Biochemist: How does a nanobody grip a protein surface where greasy side chains lie among charged ones? It has to cover the hydrocarbon without burying polar groups that have no partner. That is the problem on this acylphosphatase from Methylocystaceae.

The target sequence is: MSRRIVRFFVAGRVQGVGFRNFLVREANARSLDGWTRNRADGSVETLVAGPEQDIAAFLAAAARGPSASRVDRLWEAPAEADALSGVEGFGMAATF

The starting nanobody is: ELQLVESGGGLVQAGGSLTVSCAASGFSGRVEYMGWSRQAPGKERELVAGILSSGFIIYADTVKGRFTISRDNAKNTLYLQMNSLKPEDTAMYYCARTVYNEEREESKAYWGQGTQVTVSG

Here is the predicted structure of the unmutated complex.
């Protein structure tokens, strides 16, 4: 029903293993909006928006990751309520 | 400084139930994650269940429908109720938190020492 926005990070063996492509596929399969990007500290940062049930399934997929990955940590950071205003679809953003 | 202490592990027969607990004490900042991971001998540690600060709960596919994560904020304690246990659930169970320190502008992961769960049968 209500749209939720979640900003989260994963750390571990998560860069260079197809993690962002994996998240793009999982998000598009659920018609979620947002973006994912590598961080200089080795983590992958994701901002995702959509129905609560779809975000829950997406988060479960992110905690698993693609087969070449190992997710050691997953955590949430604050997101502004309008962080994805005007954003439709889910893709990769530039490394930050 | 933040300390995490697990308890409640033990030996249980397949099909049985067990609850493990994780008491947190000491300094803490903004909690960004709390959850359970497990490691069986010779295997990589895997995330079992977690709670995000937004209230989202995640479960590994292998435990969904059988395990329930919950917390008691008054006791600063995290729980994992494990039902319909299988021998494959045998592992050392660790609780973990990720806490953001605003002064240092960094997140840090804290882990407990672990509690052994052994499922026979």
């Amino acid at each position: 029903m209500s749209r939720r926005i979640v900003r989260f990070f994963v750390a571990g063996r998560v860069q260079g293993v197809g993690f962002r492509n994996f998240l793009v596929r999982e998000a598009n399969a659920r018609s979620l909006d947002g973006w994912t990007r590598n961080r200089a500290d080795g983590s992958v940062e994701t901002l995702v928006a959509g129905p609560e049930q779809d975000i829950a399934a997406f988060l479960a997929a992110a905690a698993r990751g693609p087969s070449a990955s190992r997710v050691d940590r997953l955590w949430e950071a604050p997101a502004e309520a309008d962080a994805l205003s005007g954003v439709e679809g889910f893709g990769m953003a530039a490394t930050f | 400084e933040l300390q995490l202490v697990e308890s409640g592990g033990g030996l249980v027969q397949a099909g049985g139930s067990l609850t493990v607990s994780c008491a947190a004490s000491g300094f803490s900042g903004r909690v960004e994650y709390m959850g359970w991971s497990r490691q069986a001998p010779g295997k990589e540690r895997e995330l079992v269940a977690g709670i995000l600060s937004s209230g989202f709960i995640i479960y590994a596919d292998t435990v969904k429908g059988r395990f329930t994560i919950s917390r008691d904020n008054a006791k600063n304690t995290l729980y994992l109720q494990m039902n319909s246990l299988k021998p494959e659930d045998t592992a050392m169970y660790y609780c973990a938190r990720t806490v953001y320190n605003e002064e240092r502008e960094e997140s840090k992961a804290y882990w407990g020492q672990g509690t052994q769960v052994t499922v026979s049968g």

Structural biologist: The site spans strands and an adjacent helix, with the target's L59, L74 and W75 among charged neighbours such as R73 and E76. Every structure and change in binding here is predicted, not measured. Each design is compared with the baseline, meaning the best design up to that point.

Biochemist: What does A109Q do in the binder's CDR3?

Structural biologist: It ranks worse. The alanine rests against the target's R73. Glutamine is longer and can form hydrogen bonds, but this design has no reliable pose, so its contacts cannot explain the result.

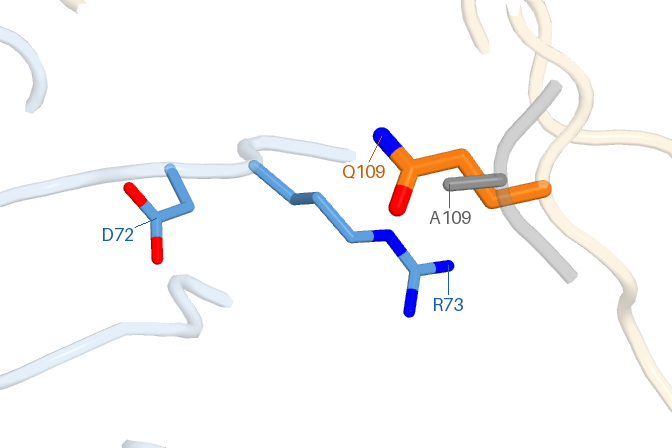
A109Q beside target D72 and R73, with the old side chain gray, the new one orange and target residues blue. Throughout, dashed lines are the polar contacts of just the one model drawn; the text follows the consensus of the predictions, so the two can differ.

Biochemist: What about E32V+L52K, in CDR1 and CDR2?

Structural biologist: The modelled interaction gets much weaker. In the baseline, binder E32 lies against target W75 and E76 and makes a backbone-to-backbone hydrogen bond with E76. Binder L52 nestles among target L59, L74, W75 and E76. The new positions are uncertain. Burying a lysine's charge in that largely hydrophobic patch is plausibly costly, but either mutation could be responsible.

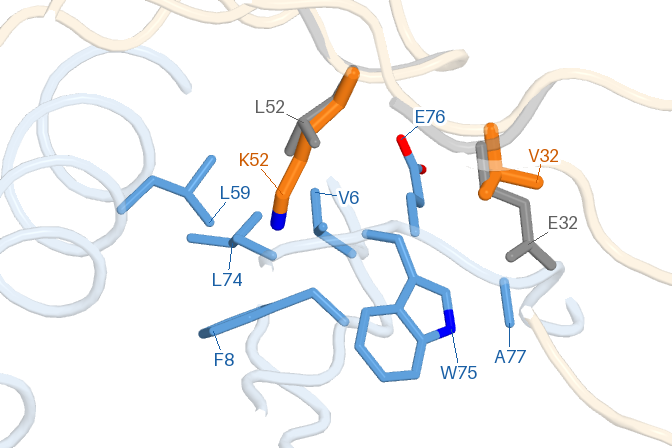
E32V+L52K laid onto the baseline pose, near target L59, L74, W75 and E76.

Biochemist: And an aromatic ring in CDR3, with A109Y?

Structural biologist: That is expected to hurt. Tyrosine may be hard to accommodate where alanine meets target R73, though without a trustworthy pose that is a guess.

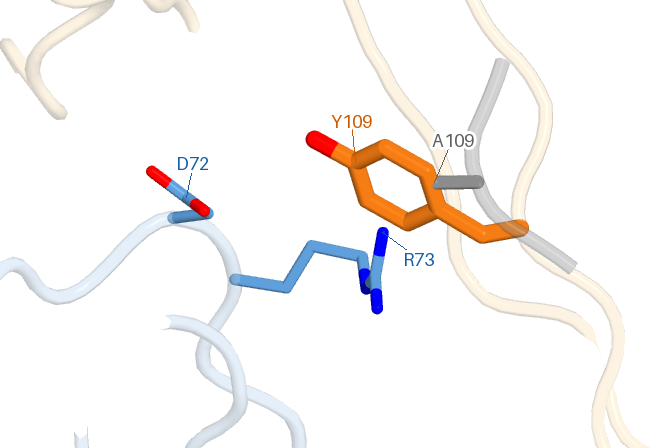
A109Y near target D72 and R73.

Biochemist: How does F56M+T98Y fare?

Structural biologist: It ranks worse. The binder's F56, in CDR2, bridges strand and helix, touching target R4, V6, E52, I55, A56 and L59. Its T98, in CDR3, leans on target W75. Flexible methionine may cover the first patch less well than a flat ring, and tyrosine may crowd the second. Neither is placed with confidence, and their effects cannot be separated.

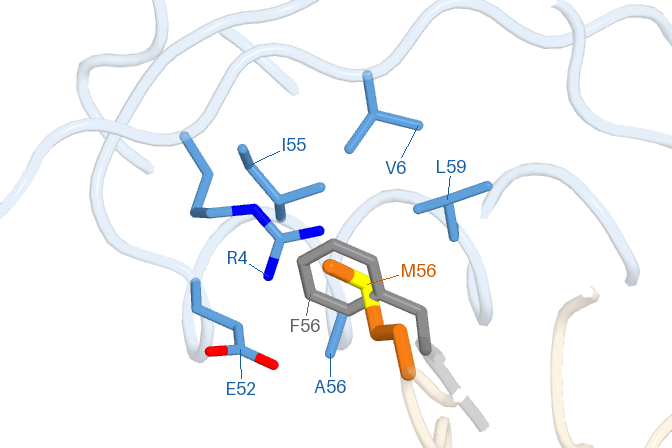
F56M among target R4, V6, E52, I55, A56 and L59.

Biochemist: What happens with Y33L+S54H?

Structural biologist: Predicted binding becomes far weaker. Binder Y33, in CDR1, covers target L74 and W75, while binder S54, in CDR2, hydrogen-bonds to target E76 through both backbone and side chain. The pair removes an aromatic face and swaps a small hydroxyl for a ring. Either could matter, and the resulting arrangement is unclear.

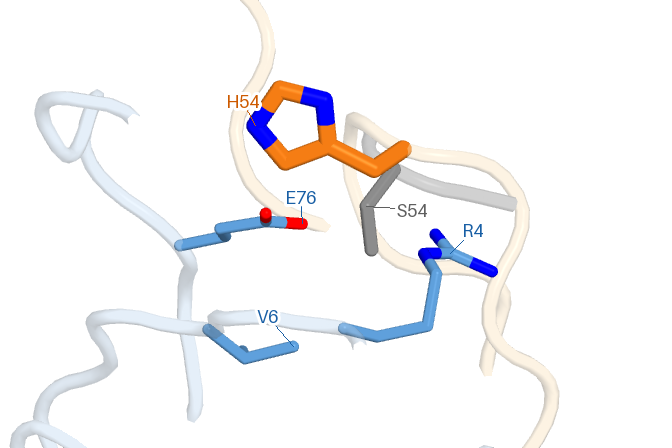
S54H, with the variant laid onto the baseline pose, near target R4, V6 and E76.

Biochemist: Suppose only the serine changes, as S54Y?

Structural biologist: That ranks far worse too, so this position is sensitive by itself. Tyrosine keeps a hydroxyl but carries it much farther from the backbone. It probably cannot reproduce serine's short-range bond to target E76, although the model does not settle where it goes.

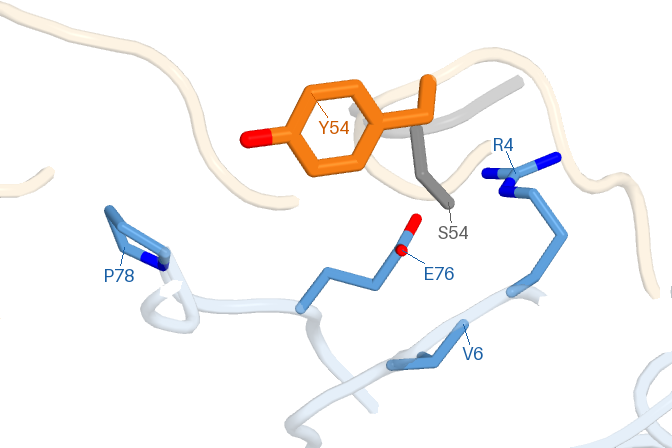
S54Y with target R4, V6, E76 and P78.

Biochemist: What does trimming a carbon from CDR2 do, with I58V?

Structural biologist: The modelled interaction gets stronger, and this becomes the baseline. Isoleucine touches target L59 and L74, whereas valine touches L59 and A63, both on the helix. Both side chains are branched and hydrophobic, so the smaller one may simply sit more comfortably against that helix.

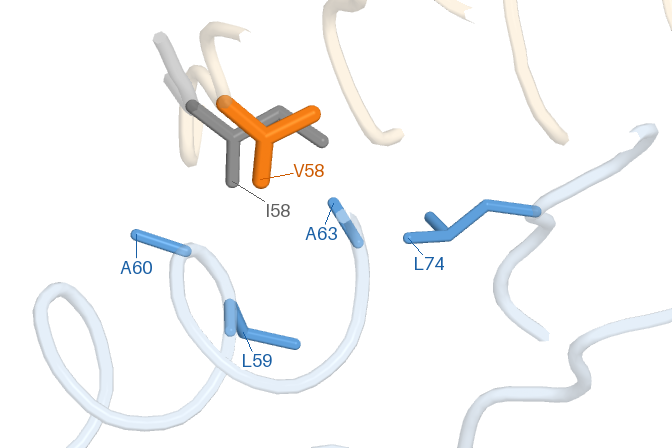
I58V beside target L59, A60, A63 and L74.

Biochemist: With V58 in place, what comes of V31I+S107R?

Structural biologist: It ranks far better, and both mutations are carried forward. In CDR3, serine only grazes target W75, while arginine lies against it. Arginine's long chain and flat, positive tip suit a tryptophan ring, which could explain the gain. Binder position 31, in CDR1, makes no lasting target contact before or after, but an indirect contribution remains possible.

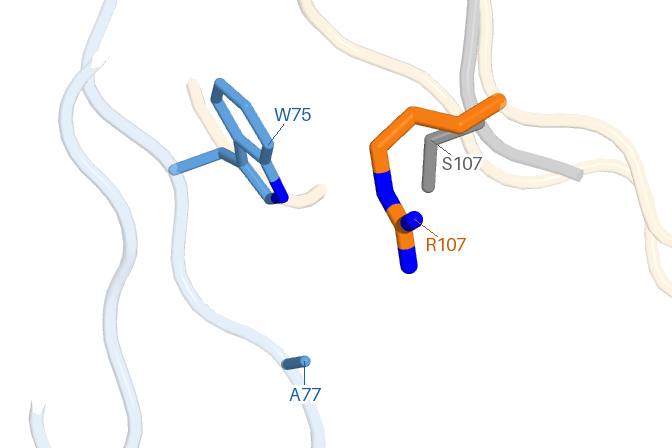
S107R near target W75 and A77.

Biochemist: How about a positive charge in CDR2, with S54K?

Structural biologist: It is expected to hurt a great deal. In this baseline, serine hydrogen-bonds to target E76, and its backbone bonds to target R4 and E76. Lysine keeps the backbone bond to E76, forms a salt bridge with it and reaches the backbone of target I5. However, the R4 bond disappears, as does a contact that binder V58 now makes with target L74. The salt bridge apparently cannot replace serine's compact fit, consistent with the tyrosine result.

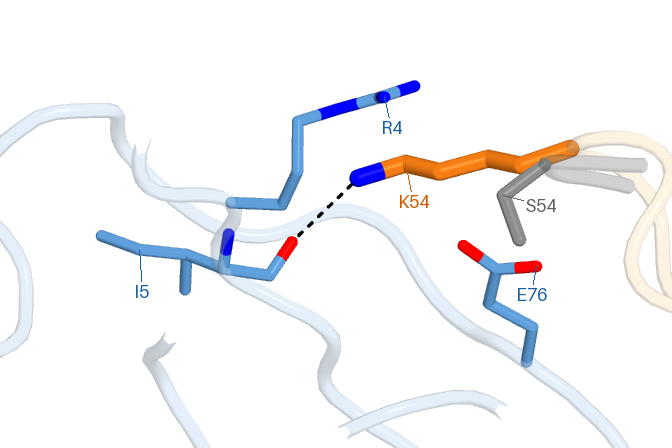
S54K with target R4, I5 and E76.

Biochemist: Where does E32L+F56R land?

Structural biologist: It ranks far worse. Leucine still touches target W75 but loses the contact and backbone bond with E76. Arginine trades phenylalanine's broad packing for salt bridges to target E52 and E76. Elsewhere, binder R30, E44 and L52 lose their respective contacts with target P78, R70 and L59, while binder Y33, S37 and L47 gain contacts with target R73, D72 and V71. That suggests the whole nanobody shifts, though neither mutation can be blamed alone.

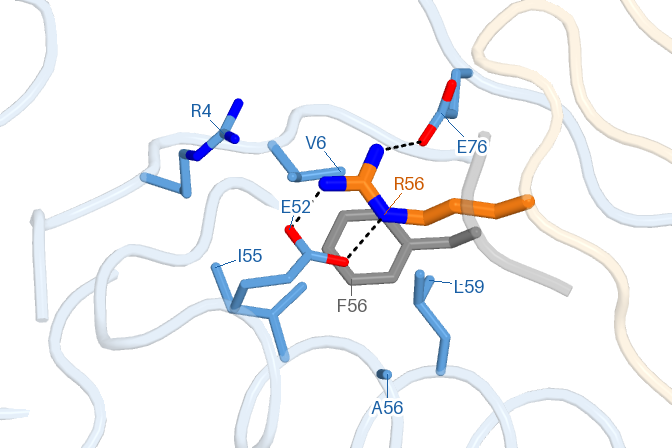
F56R among target R4, V6, E52, L59 and E76.

Biochemist: And a polar-for-polar swap in CDR2, S53N?

Structural biologist: The modelled interaction gets much weaker. Serine hydrogen-bonds to target E76, whereas asparagine hardly meets it. An amide can donate hydrogen bonds too, so the likely problem is reach and geometry.

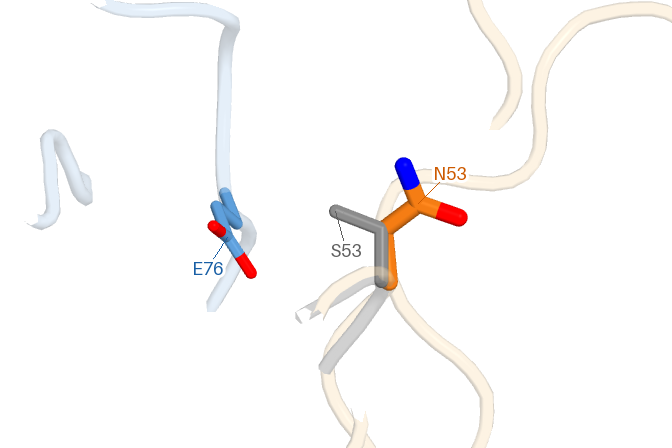
S53N beside target E76.

Biochemist: What does enlarging a CDR1 ring with Y33W do?

Structural biologist: The design ranks far worse. Tryptophan covers target L74 and W75 just as tyrosine does, and binder D61 gains packing against target R64. But binder S54 loses its backbone bond to target R4, and binder V58 leaves target L74. The larger ring may keep its own partners while nudging CDR2 out of place.

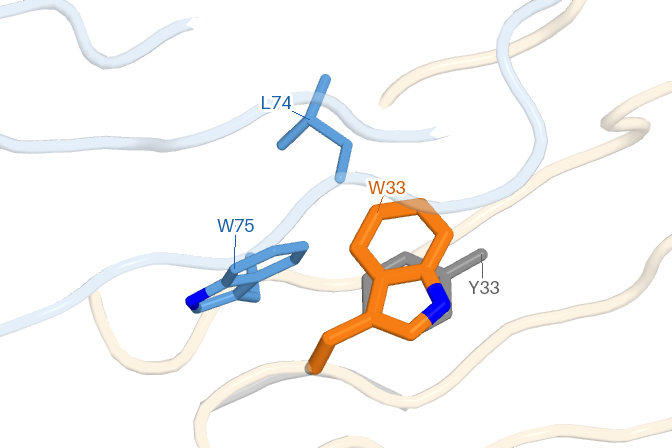
Y33W with target L74 and W75.

Biochemist: What is the prediction for L52I+R107E?

Structural biologist: A much weaker modelled interaction. Isoleucine, which branches closer to the backbone than leucine, keeps target L59, W75 and E76 but loses L74. Glutamate hydrogen-bonds to target W75 in place of arginine's packing. Both changes give up packing, so either could contribute.

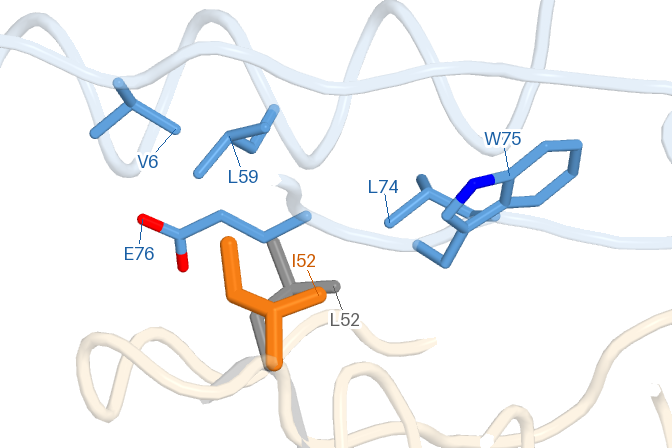
L52I among target V6, L59, L74, W75 and E76.

Biochemist: How does A109Q behave on the present baseline?

Structural biologist: Here it is expected to help, and it is kept. Alanine now only brushes target R73, while glutamine lies along it and forms a hydrogen bond. The same mutation ranks worse in the starting nanobody, which lacks I31, V58 and R107. Those changes may position CDR3 so that glutamine's reach becomes useful. A mutation's value can depend on the sequence around it.

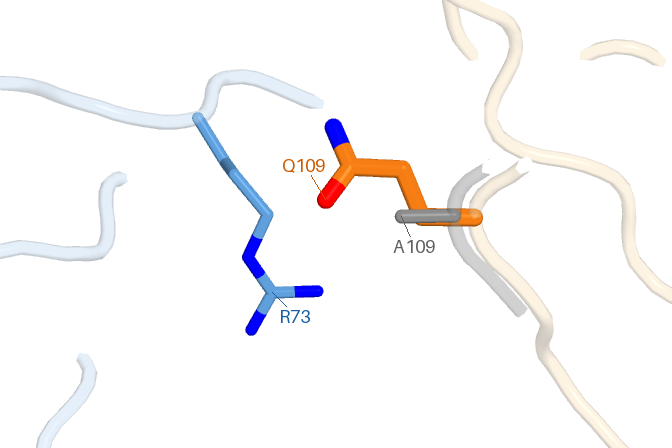
A109Q beside target R73.

Biochemist: From there, what about R30F in CDR1?

Structural biologist: It ranks far worse. Arginine rests on P78, in a target loop. Aromatic rings often pair well with proline, but this design yields no dependable pose, so the contacts leave the loss unexplained.

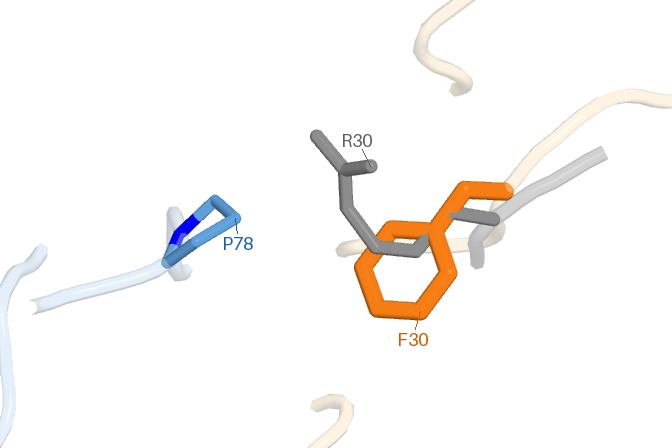
R30F near target P78.

Biochemist: And R107E by itself?

Structural biologist: Predicted binding gets far weaker, even with binder L52 intact. Glutamate's placement is uncertain, but a shorter, negative side chain is plausibly a poor substitute for arginine against the electron-rich ring of target W75. This supports a role for R107 without showing what L52I does alone.

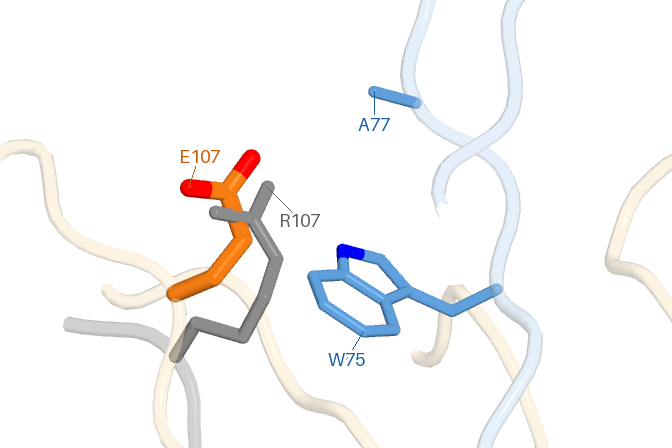
R107E near target W75 and A77.

Biochemist: What does R30Y give?

Structural biologist: It is expected to hurt badly. Arginine's contact with target P78 goes, tyrosine finds no stable partner, and binder V58 loses target L74. Together with R30F, this suggests the position suits a flexible or positive side chain better than a rigid ring.

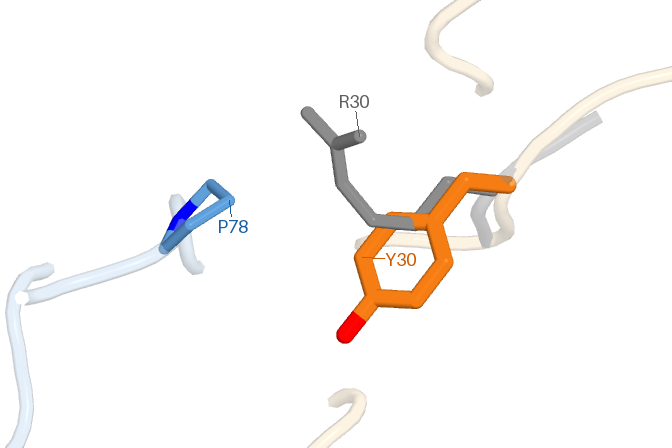
R30Y near target P78.

Biochemist: Which design ranks best overall?

Structural biologist: The one carrying V31I+I58V+S107R+A109Q. It ranks far better than the start, and its interface is predicted with confidence.

Its sequence is: ELQLVESGGGLVQAGGSLTVSCAASGFSGRIEYMGWSRQAPGKERELVAGILSSGFIVYADTVKGRFTISRDNAKNTLYLQMNSLKPEDTAMYYCARTVYNEEREERKQYWGQGTQVTVSG

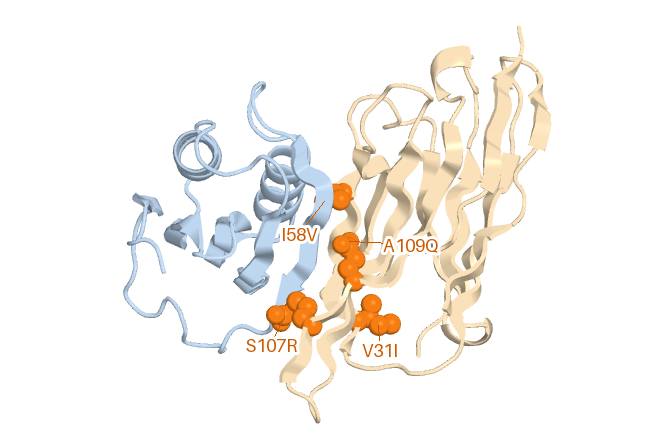
The whole final complex, with the target pale blue, the binder pale orange and side chains that differ from the start as orange spheres.

Biochemist: So what does this target want from a binder?

Structural biologist: The predictions favor a closely fitted hydrophobic centre: binder L52, F56 and V58 around target L59, with binder Y33 over target L74 and W75. At target E76, they favor small hydrogen-bonding serines at binder positions 53 and 54, alongside the backbone bond from binder E32. Longer side chains complete the surface, with binder R107 on target W75, binder R30 on target P78 and, in this background, binder Q109 on target R73. Binder T98 also touches W75. The framework's E44 pairs with target R13 and R70, and its D61 with target R64, though no design tests those salt bridges directly.

The predictions disfavor enlarging either serine, tryptophan at binder position 33, phenylalanine or tyrosine at 30, and glutamate at 107. Positive charges at binder positions 52 and 56 also look unfavorable, but that evidence comes only from paired mutations. A new salt bridge is not expected to help here when it comes at the cost of the surrounding fit.